The binder covers a broad surface of a DUF1877 family protein from Deinococcus, spanning several strands, the neighbouring helices and the loops between them. It is a minibinder of 92 residues, folded into four helices.

Target sequence: MSALVFAICEARIGESWYEVASFEHGSGRHLLALLDEGMLSGRGWPPESGAGARAGQQDTQAFGATFITAPELAALAHADDDPVTLRAWQAFARVYEDAGAAVRVVIWFL

Starting binder sequence: DEEEEIERFREKFERRRRLRDEIEEEDRVEDLAKRFKDPKWGKGAVEVVEEAIDVLKDLAKSAENQLDKENYERQIKRQEDILALLKALRKQ

Structure prediction before any mutation:
């Protein structure tokens, strides 16, 4: 059972996605359940991503890859009864989103 | 036990970061400069990265455990490297 979450915050800069932060975290069971309940799990790797998510894609032990938008992250944080971590991720993502960037989080588990 | 588990987490996080850095080196440094030169945002890129650093500093200060604190501090460093690159570009 995975205890590890990789969550790569990407902003679209020009025509490419770029890793602006990573939210490496050790509470995988909780997040996986939230993603499942929100019907956000299992979307796979996005077709184009920055180097950080591409690095994750090369790990053969990675599972449960998905990606969510900034509004979807906000919905997860709202649904989470202990939202400290997701609110932290949201607070960072809002910096880029408020600037007008497209923002997403690529998530996988080990 | 708990300390061994945390150290395994650090090793896995470090391995991903190392591979990311290798991929970024293959993509060439000038591609980063192009990505940030004209982001099509309502704010300048320097201002955005400075705000991101401020948010990360608050997160690091209030982090509940050492692993999260170390990660937020590492993200601050990454943003500071981006900021230095942006200030070196002529678009500032």
């Amino acid at each position: 059972m995975s205890a590890l979450v990789f969550a790569i915050c990407e902003a679209r800069i020009g025509e490419s996605w770029y890793e602006v932060a990573s939210f490496e975290h050790g509470s995988g069971r909780h997040l996986l359940a939230l993603l499942d309940e929100g019907m956000l799990s299992g979307r796979g790797w996005p077709p184009e991503s920055g180097a950080g998510a591409r690095a994750g894609q090369q790990d053969t032990q990675a599972f449960g890859a998905t990606f969510i938008t900034a509004p979807e992250l906000a919905a997860l944080a709202h649904a989470d009864d202990d939202p400290v971590t997701l609110r932290a991720w949201q607070a960072f993502a809002r910096v880029y989103e408020d600037a007008g960037a497209a923002v997403r989080v690529v998530i996988w588990f080990l | 036990d708990e300390e061994e588990e945390i150290e395994r987490f650090r090793e896995k996080f470090e391995r991903r970061r190392r591979l990311r850095d290798e991929i970024e080196e293959e993509d060439r440094v000038e591609d980063l400069a192009k990505r940030f030169k004209d982001p099509k945002w309502g704010k300048g890129a320097v201002e955005v990265v400075e705000e991101a650093i401020d948010v990360l500093k608050d997160l690091a200060k209030s982090a509940e455990n050492q692993l999260d604190k170390e990660n937020y501090e590492r993200q601050i460093k990454r943003q500071e490297d981006i900021l230095a690159l942006l200030k070196a570009l002529r678009k500032q």

All structures and binding outcomes here come from computed models of the complex, not from measurement. Each mutant is compared with the parent sequence, meaning the best design so far. Residues belong to the binder unless marked as the target's.

Does the R17->I/L56->H mutant, altered in helices 1 and 3, retain, exceed or fall short of the binding of the parent sequence?

Prediction: It falls far short. R17 forms a salt bridge with target E24, whereas isoleucine finds no steady partner. H56 still meets target F92, as leucine does, and adds target A21. Losing a charge pair and placing a polar ring on a hydrophobic patch could both contribute.

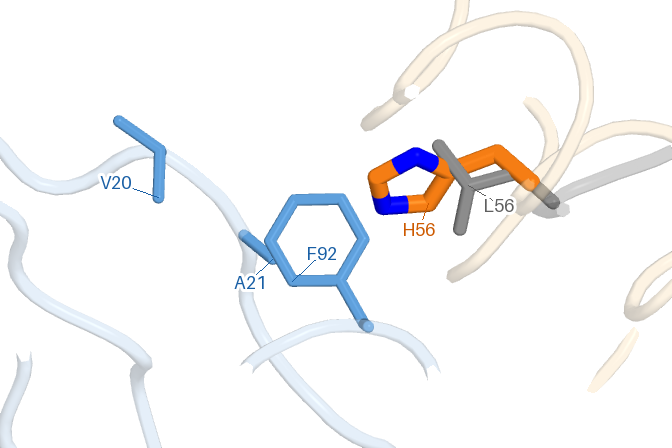
L56->H beside target V20, A21 and F92, with the old side chain gray, the new one orange and target residues blue. Throughout, dashed lines are the polar contacts of just the one model drawn; the text goes by what most predictions agree on, which may be fewer bonds.

Could you say whether Q75->M/Q79->L, both in helix 4, is a favourable change?

Prediction: No, it is highly unfavourable. Q75 hydrogen-bonds to target S22, and Q79 to target Y96 and the backbone of target V20. Their nonpolar replacements cannot make these bonds, and the binder shifts, setting M75 against target F23, A88 and F92, and L79 against target F92 and V95. The glutamines probably help hold the binder in register.

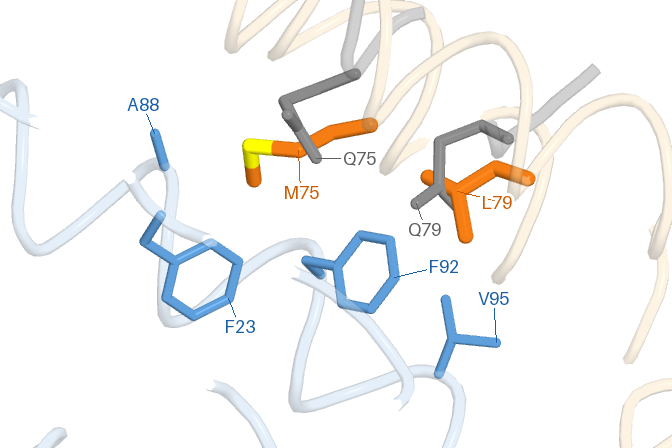
Q75->M/Q79->L near target F23, A88, F92 and V95, with the old binder laid onto the new pose.

How would you characterise the effect of F9->K/R16->F in helix 1?

Prediction: Favourable; binding improves. K9 keeps the packing against target L4 and G26 and adds a hydrogen bond to the latter's backbone. F16 gives up arginine's salt bridge with target E24, but stays on target F6 and W108 and reaches target G52 and A55. This largely nonpolar pocket plausibly suits a ring, though either mutation may be responsible. The mutant becomes the parent sequence.

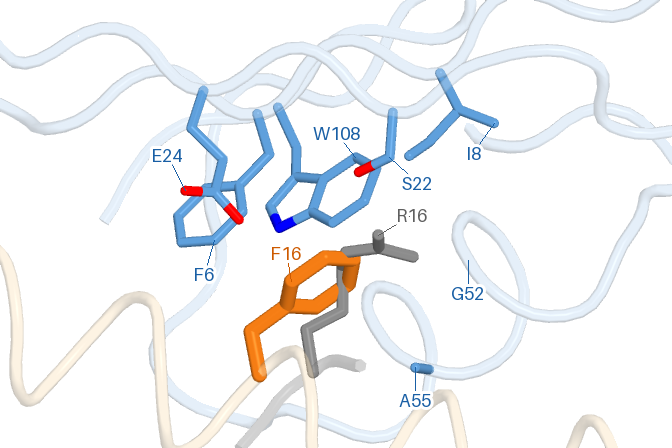
R16->F among target F6, I8, S22, E24, G52, A55 and W108.

How does K9->L/D68->E, in helices 1 and 4, compare with the parent sequence?

Prediction: It falls short. L9 keeps target L4 but loses target G26. E68 hydrogen-bonds to target H25 just as aspartate does, yet nearby N71 loses its bond to the backbone of target E24. The longer acid may disturb the local fit.

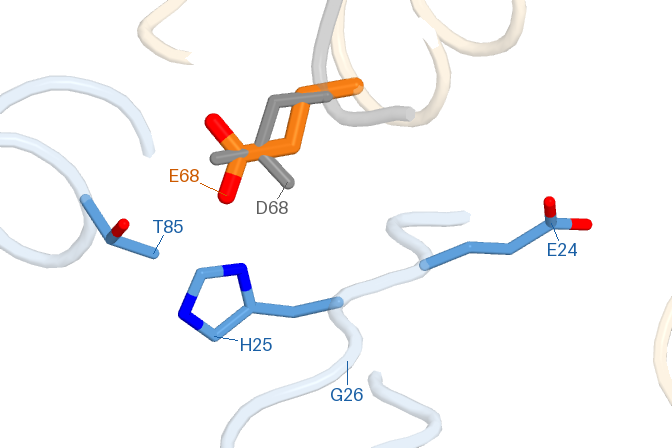
D68->E near target E24, H25, G26 and T85.

Is W41->V/G42->I, in the loop after helix 2, a favourable change?

Prediction: No, it is unfavourable. The broad ring of W41 lies against target I13, Y96, A99 and A101, while valine only grazes target I13. The backbone hydrogen bond from G42 to target A99 also disappears. The loop seems to need the large ring, glycine's flexibility, or both.

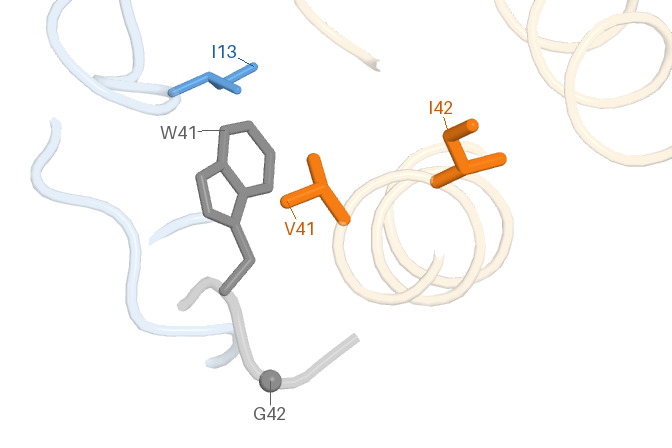
W41->V/G42->I near target I13, with the old binder laid onto the new pose.

What does A52->V/Q75->Y, in helices 3 and 4, do to binding?

Prediction: Binding suffers greatly. V52 keeps alanine's contact with target F92 and adds target Y96. Y75 spreads along target E19 to S22, trading glutamine's bond to the backbone of target S22 for one to target E19. Despite the wider contact, the extra bulk may fit poorly.

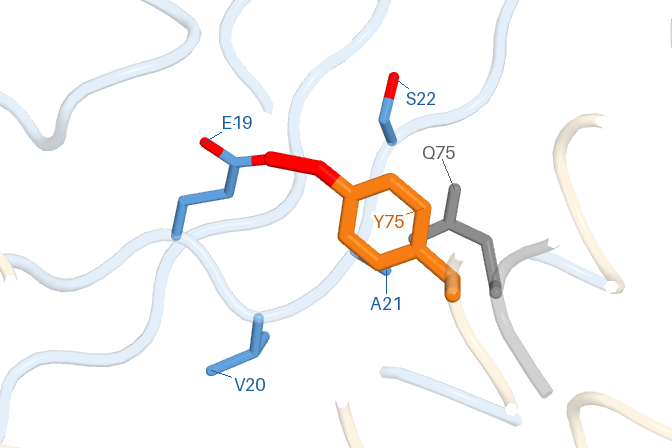
Q75->Y beside target E19, V20, A21 and S22.

Does R20->P/G42->F, in helix 1 and the loop after helix 2, match, beat or trail the parent sequence?

Prediction: It trails by a wide margin, and the model cannot place the binder with confidence. In the parent, R20 pairs with target E19, hydrogen-bonds to target S22 and lies against target A51 and G52, while G42 bonds to target A99. Proline may disrupt the helix and phenylalanine may strain the loop, but there are no reliable new contacts to inspect.

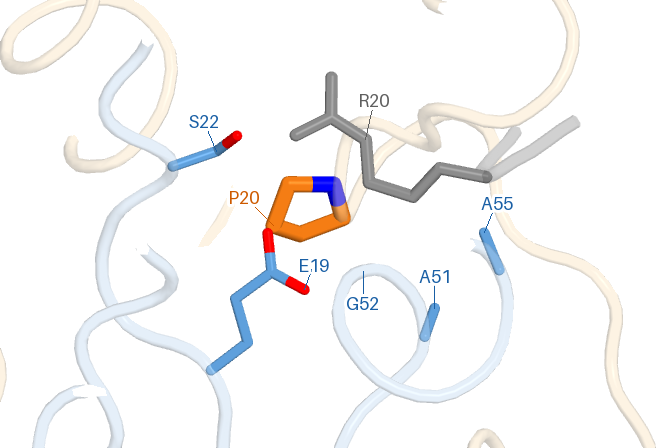
R20->P laid onto the parent's pose, near target E19, S22, A51, G52 and A55.

Would you call E5->V/Q75->R, in helices 1 and 4, favourable?

Prediction: No, it is strongly unfavourable, and no dependable binding arrangement emerges. E5 has no steady target partner in the parent, whereas Q75 bonds to the backbone of target S22. Suspicion therefore falls on the long, charged arginine, though its effect is not isolated.

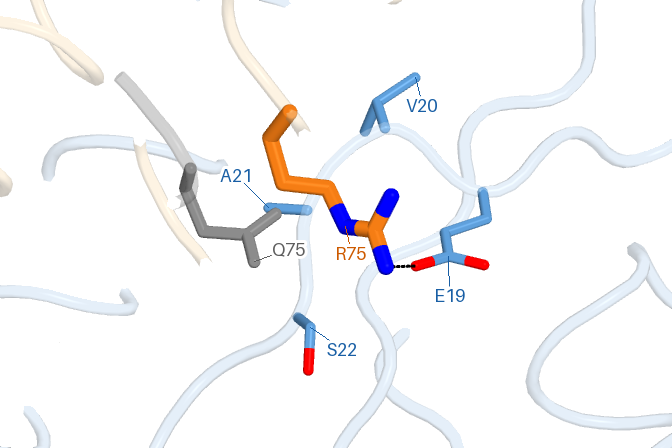
Q75->R with target E19, V20, A21 and S22.

What is the effect of K9->I/R35->K in helices 1 and 2?

Prediction: Neutral; binding is essentially unaltered, and the parent stays. I9 keeps target L4 and loses target G26. K35 packs against target I13 and Y18 as arginine does, without the hydrogen bond to the tyrosine. Both lost bonds appear dispensable, which hints that D68->E accounts for the earlier loss with K9->L.

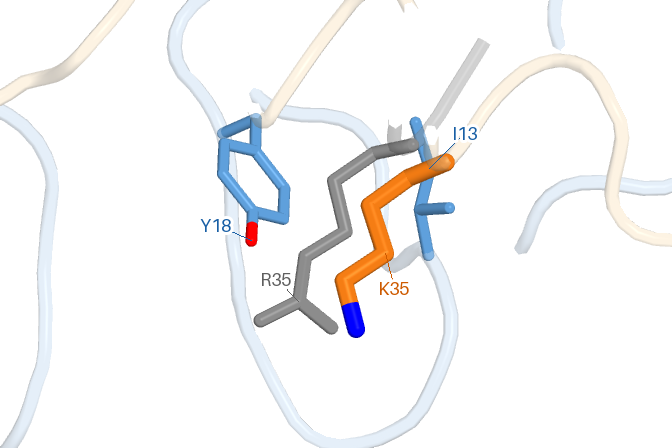
R35->K beside target I13 and Y18.

Does R35->M/Q75->H, in helices 2 and 4, keep, surpass or fall below the parent's binding?

Prediction: It falls below. M35 holds on to target I13 but loses target Y18. H75 rests on target A21 and bonds to the backbone of target V20 instead of target S22. Histidine can hydrogen-bond, but its rigid ring may not reproduce glutamine's geometry.

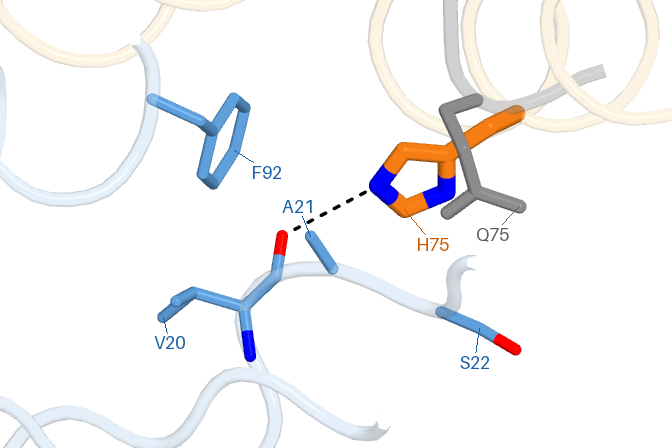
Q75->H near target V20, A21, S22 and F92.

Is E64->Q/L67->M, in helix 4 and the loop before it, a change for the better?

Prediction: It is neutral, neither helpful nor harmful, and is not kept. Q64 removes a negative charge close to target D82 while staying on target V84. M67 brushes target G26, where leucine has no steady contact. Any relief of repulsion may be offset by contacts lost elsewhere.

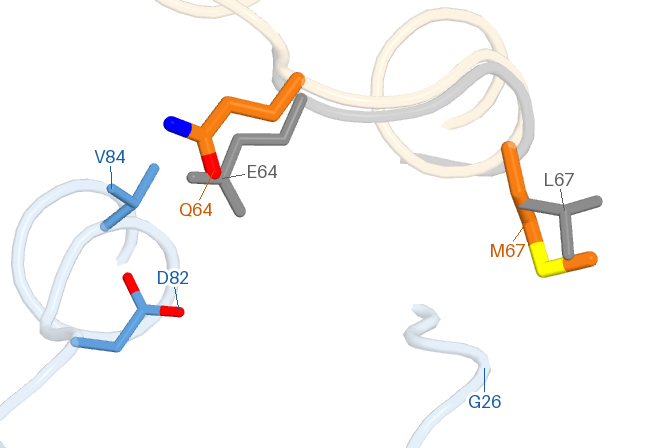
E64->Q/L67->M with target G26, D82 and V84.

How does binding respond to L19->M/L32->D in helices 1 and 2?

Prediction: It hardly changes, so the parent stands. Methionine, similarly nonpolar, takes over leucine's place on target A55. Position 32 makes no steady target contact before or after, which may be why it tolerates a charge.

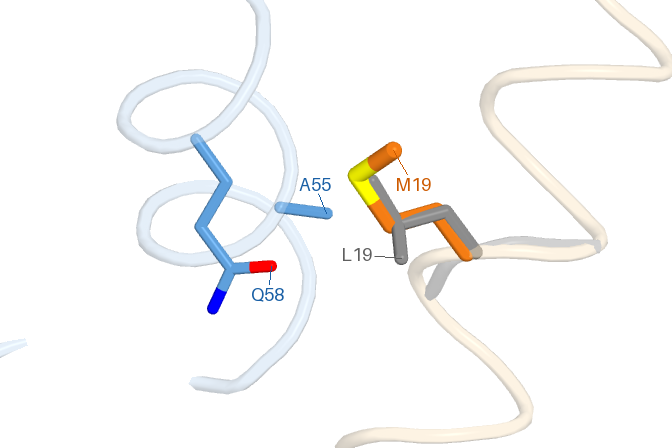
L19->M near target A55 and Q58.

Does L59->Y/E64->R, in helix 3 and the following loop, retain, exceed or fall short of the parent's binding?

Prediction: It exceeds it. L59 touches only target A88, while the larger tyrosine covers target R87, A88 and A91. R64 stays on target V84 and turns the repulsion from target D82 into a salt bridge. Broader packing and complementary charge are both plausible gains. This mutant is the new parent sequence.

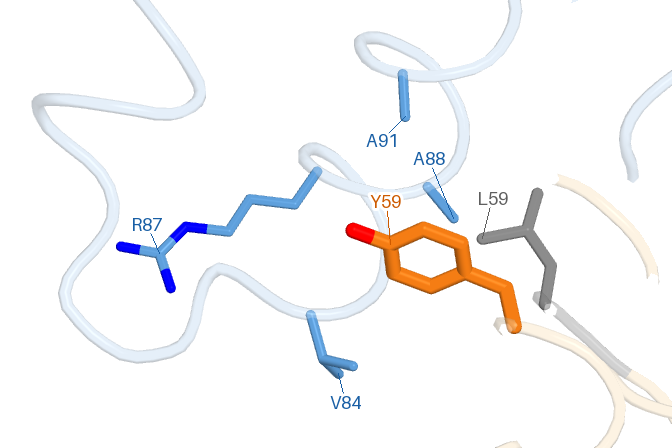
L59->Y against target V84, R87, A88 and A91.

Could you say whether D68->S/Q79->Y in helix 4 helps binding?

Prediction: No, it is unfavourable. The small serine loses aspartate's hydrogen bond to target H25 and only skims target E24. Y79 preserves glutamine's bonds to target V20 and Y96 and its packing on target F92. Position 68 is thus the likelier cause, and with the glutamate result this suggests that aspartate's particular reach matters.

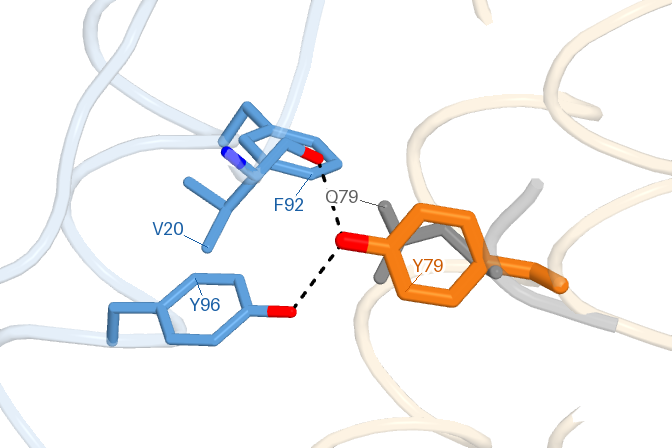
Q79->Y among target V20, F92 and Y96.

How would you describe the effect of P39->E/E51->K, in the loop after helix 2 and in helix 3?

Prediction: Favourable; binding improves, and both mutations pass into the parent sequence. E39 reaches target I13, where proline has no steady contact, and K51 rests on target V95 as glutamate does. Neither forms a salt bridge with the target, so the contacts do little to explain the gain.

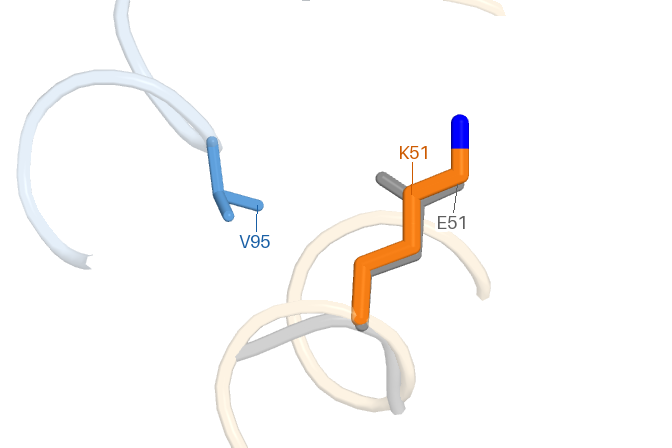
E51->K beside target V95.

Where does F13->Y/R35->K, in helices 1 and 2, stand against the parent sequence?

Prediction: It falls short. F13 nestles against target L4, F6, E24, H25 and G26. Tyrosine adds hydrogen bonds to the backbone of target V5 and H25 but no longer packs on target H25 and G26. K35 again keeps its packing and drops the bond to target Y18. Since R35->K is tolerated in an earlier mutant, the added hydroxyl is the likelier problem, perhaps crowding a snug site.

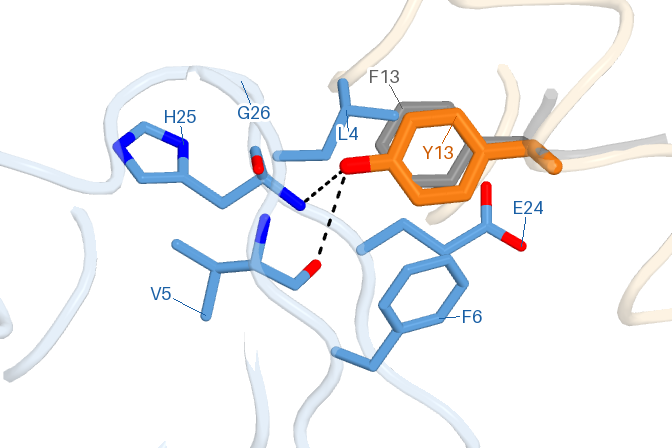
F13->Y among target L4, V5, F6, E24, H25 and G26.

Is V49->L/Y72->F, in helices 3 and 4, a favourable change?

Prediction: It is neutral and is not carried forward. Valine and leucine alike make only glancing contact with target Y96. F72 sits on target F23 and A88 just as tyrosine does, suggesting that the ring does the work and the hydroxyl adds little.

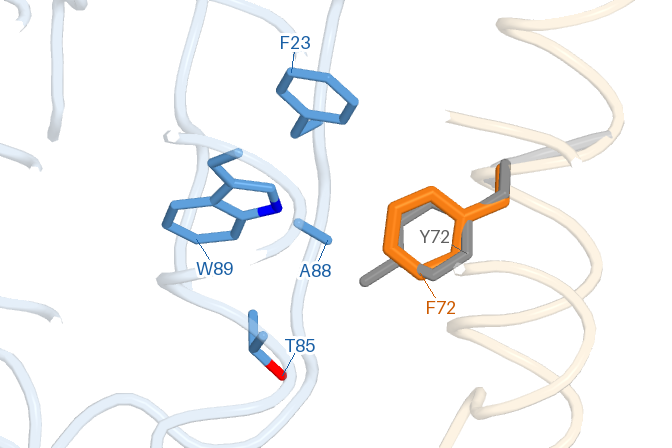
Y72->F near target F23, T85, A88 and W89.

What follows from D27->E/L32->V, in the loop after helix 1 and in helix 2?

Prediction: Binding suffers. D27 tucks against target E19, G50 and A51, bonding to the backbone of the first and last. E27 keeps the bond to target A51 and gains a salt bridge with target R54, but loses the rest. L32 packs on target Y18 in this parent, and valine scarcely reaches it. The new charge pair apparently cannot make up for the looser fit.

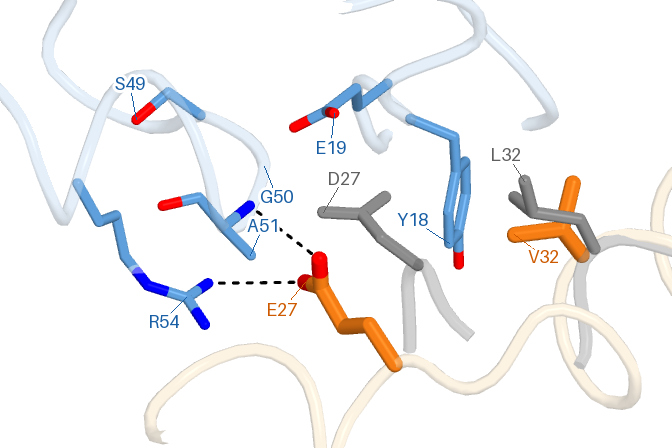
D27->E/L32->V with target Y18, E19, S49, G50, A51 and R54.

Does E5->D/R20->F in helix 1 equal, exceed or fall short of the parent's binding?

Prediction: It falls far short. Position 5 merely brushes the start of the target chain with either acid. F20 loses arginine's salt bridge with target E19 and lies instead against target A51, R54 and Q58, while K9 loses target G26. R20 probably helps position the whole helix.

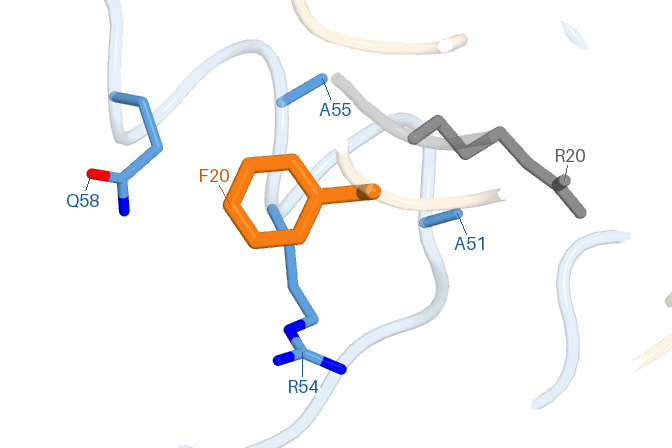
R20->F near target A51, R54, A55 and Q58, with the old binder laid onto the new pose.

The best design overall carries F9->K/R16->F/P39->E/E51->K/L59->Y/E64->R. It is predicted to bind far better than the starting design, with a confidently modelled interface.

Final binder sequence: DEEEEIERKREKFERFRRLRDEIEEEDRVEDLAKRFKDEKWGKGAVEVVEKAIDVLKDYAKSARNQLDKENYERQIKRQEDILALLKALRKQ

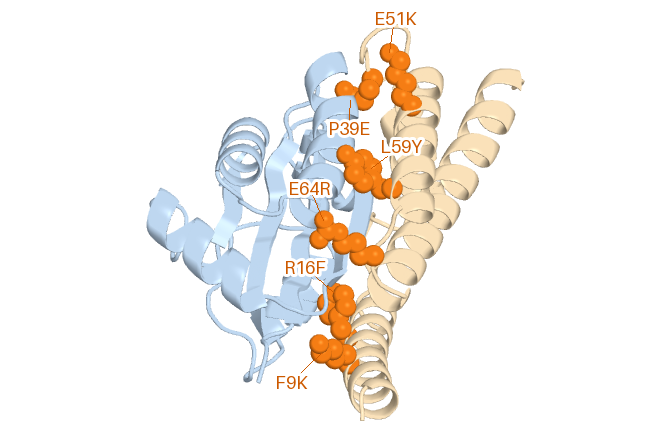
The final complex, with the target pale blue, the binder pale orange and the side chains that differ from the start as orange spheres.

What, then, does this target want? Because the mutations come in pairs, preferences at single positions are inferences. The predictions favour aromatic rings on its nonpolar patches: F13 on target L4 and F6, F16 by target F6 and W108, W41 by target Y96 and A99, Y59 over target R87, A88 and A91, and either tyrosine or phenylalanine at 72 on target F23. Small A52 and nonpolar L56 cover target F92.

They also favour arginines at 17, 20 and 64, facing target E24, E19 and D82, and well-fitted polar groups along the target's E19 to H25 stretch: short aspartates at 27 and 68, and glutamines at 75 and 79. Glycine at 42 keeps a backbone bond to target A99.

The models argue against replacing Q75, R20, G42 or D68, shrinking W41, or adding a hydroxyl to F13. Positions 9, 19, 49 and 67 look more forgiving. Above all, the predictions favour keeping a close fit, since a new hydrogen bond or salt bridge does not reliably repay the contacts it displaces.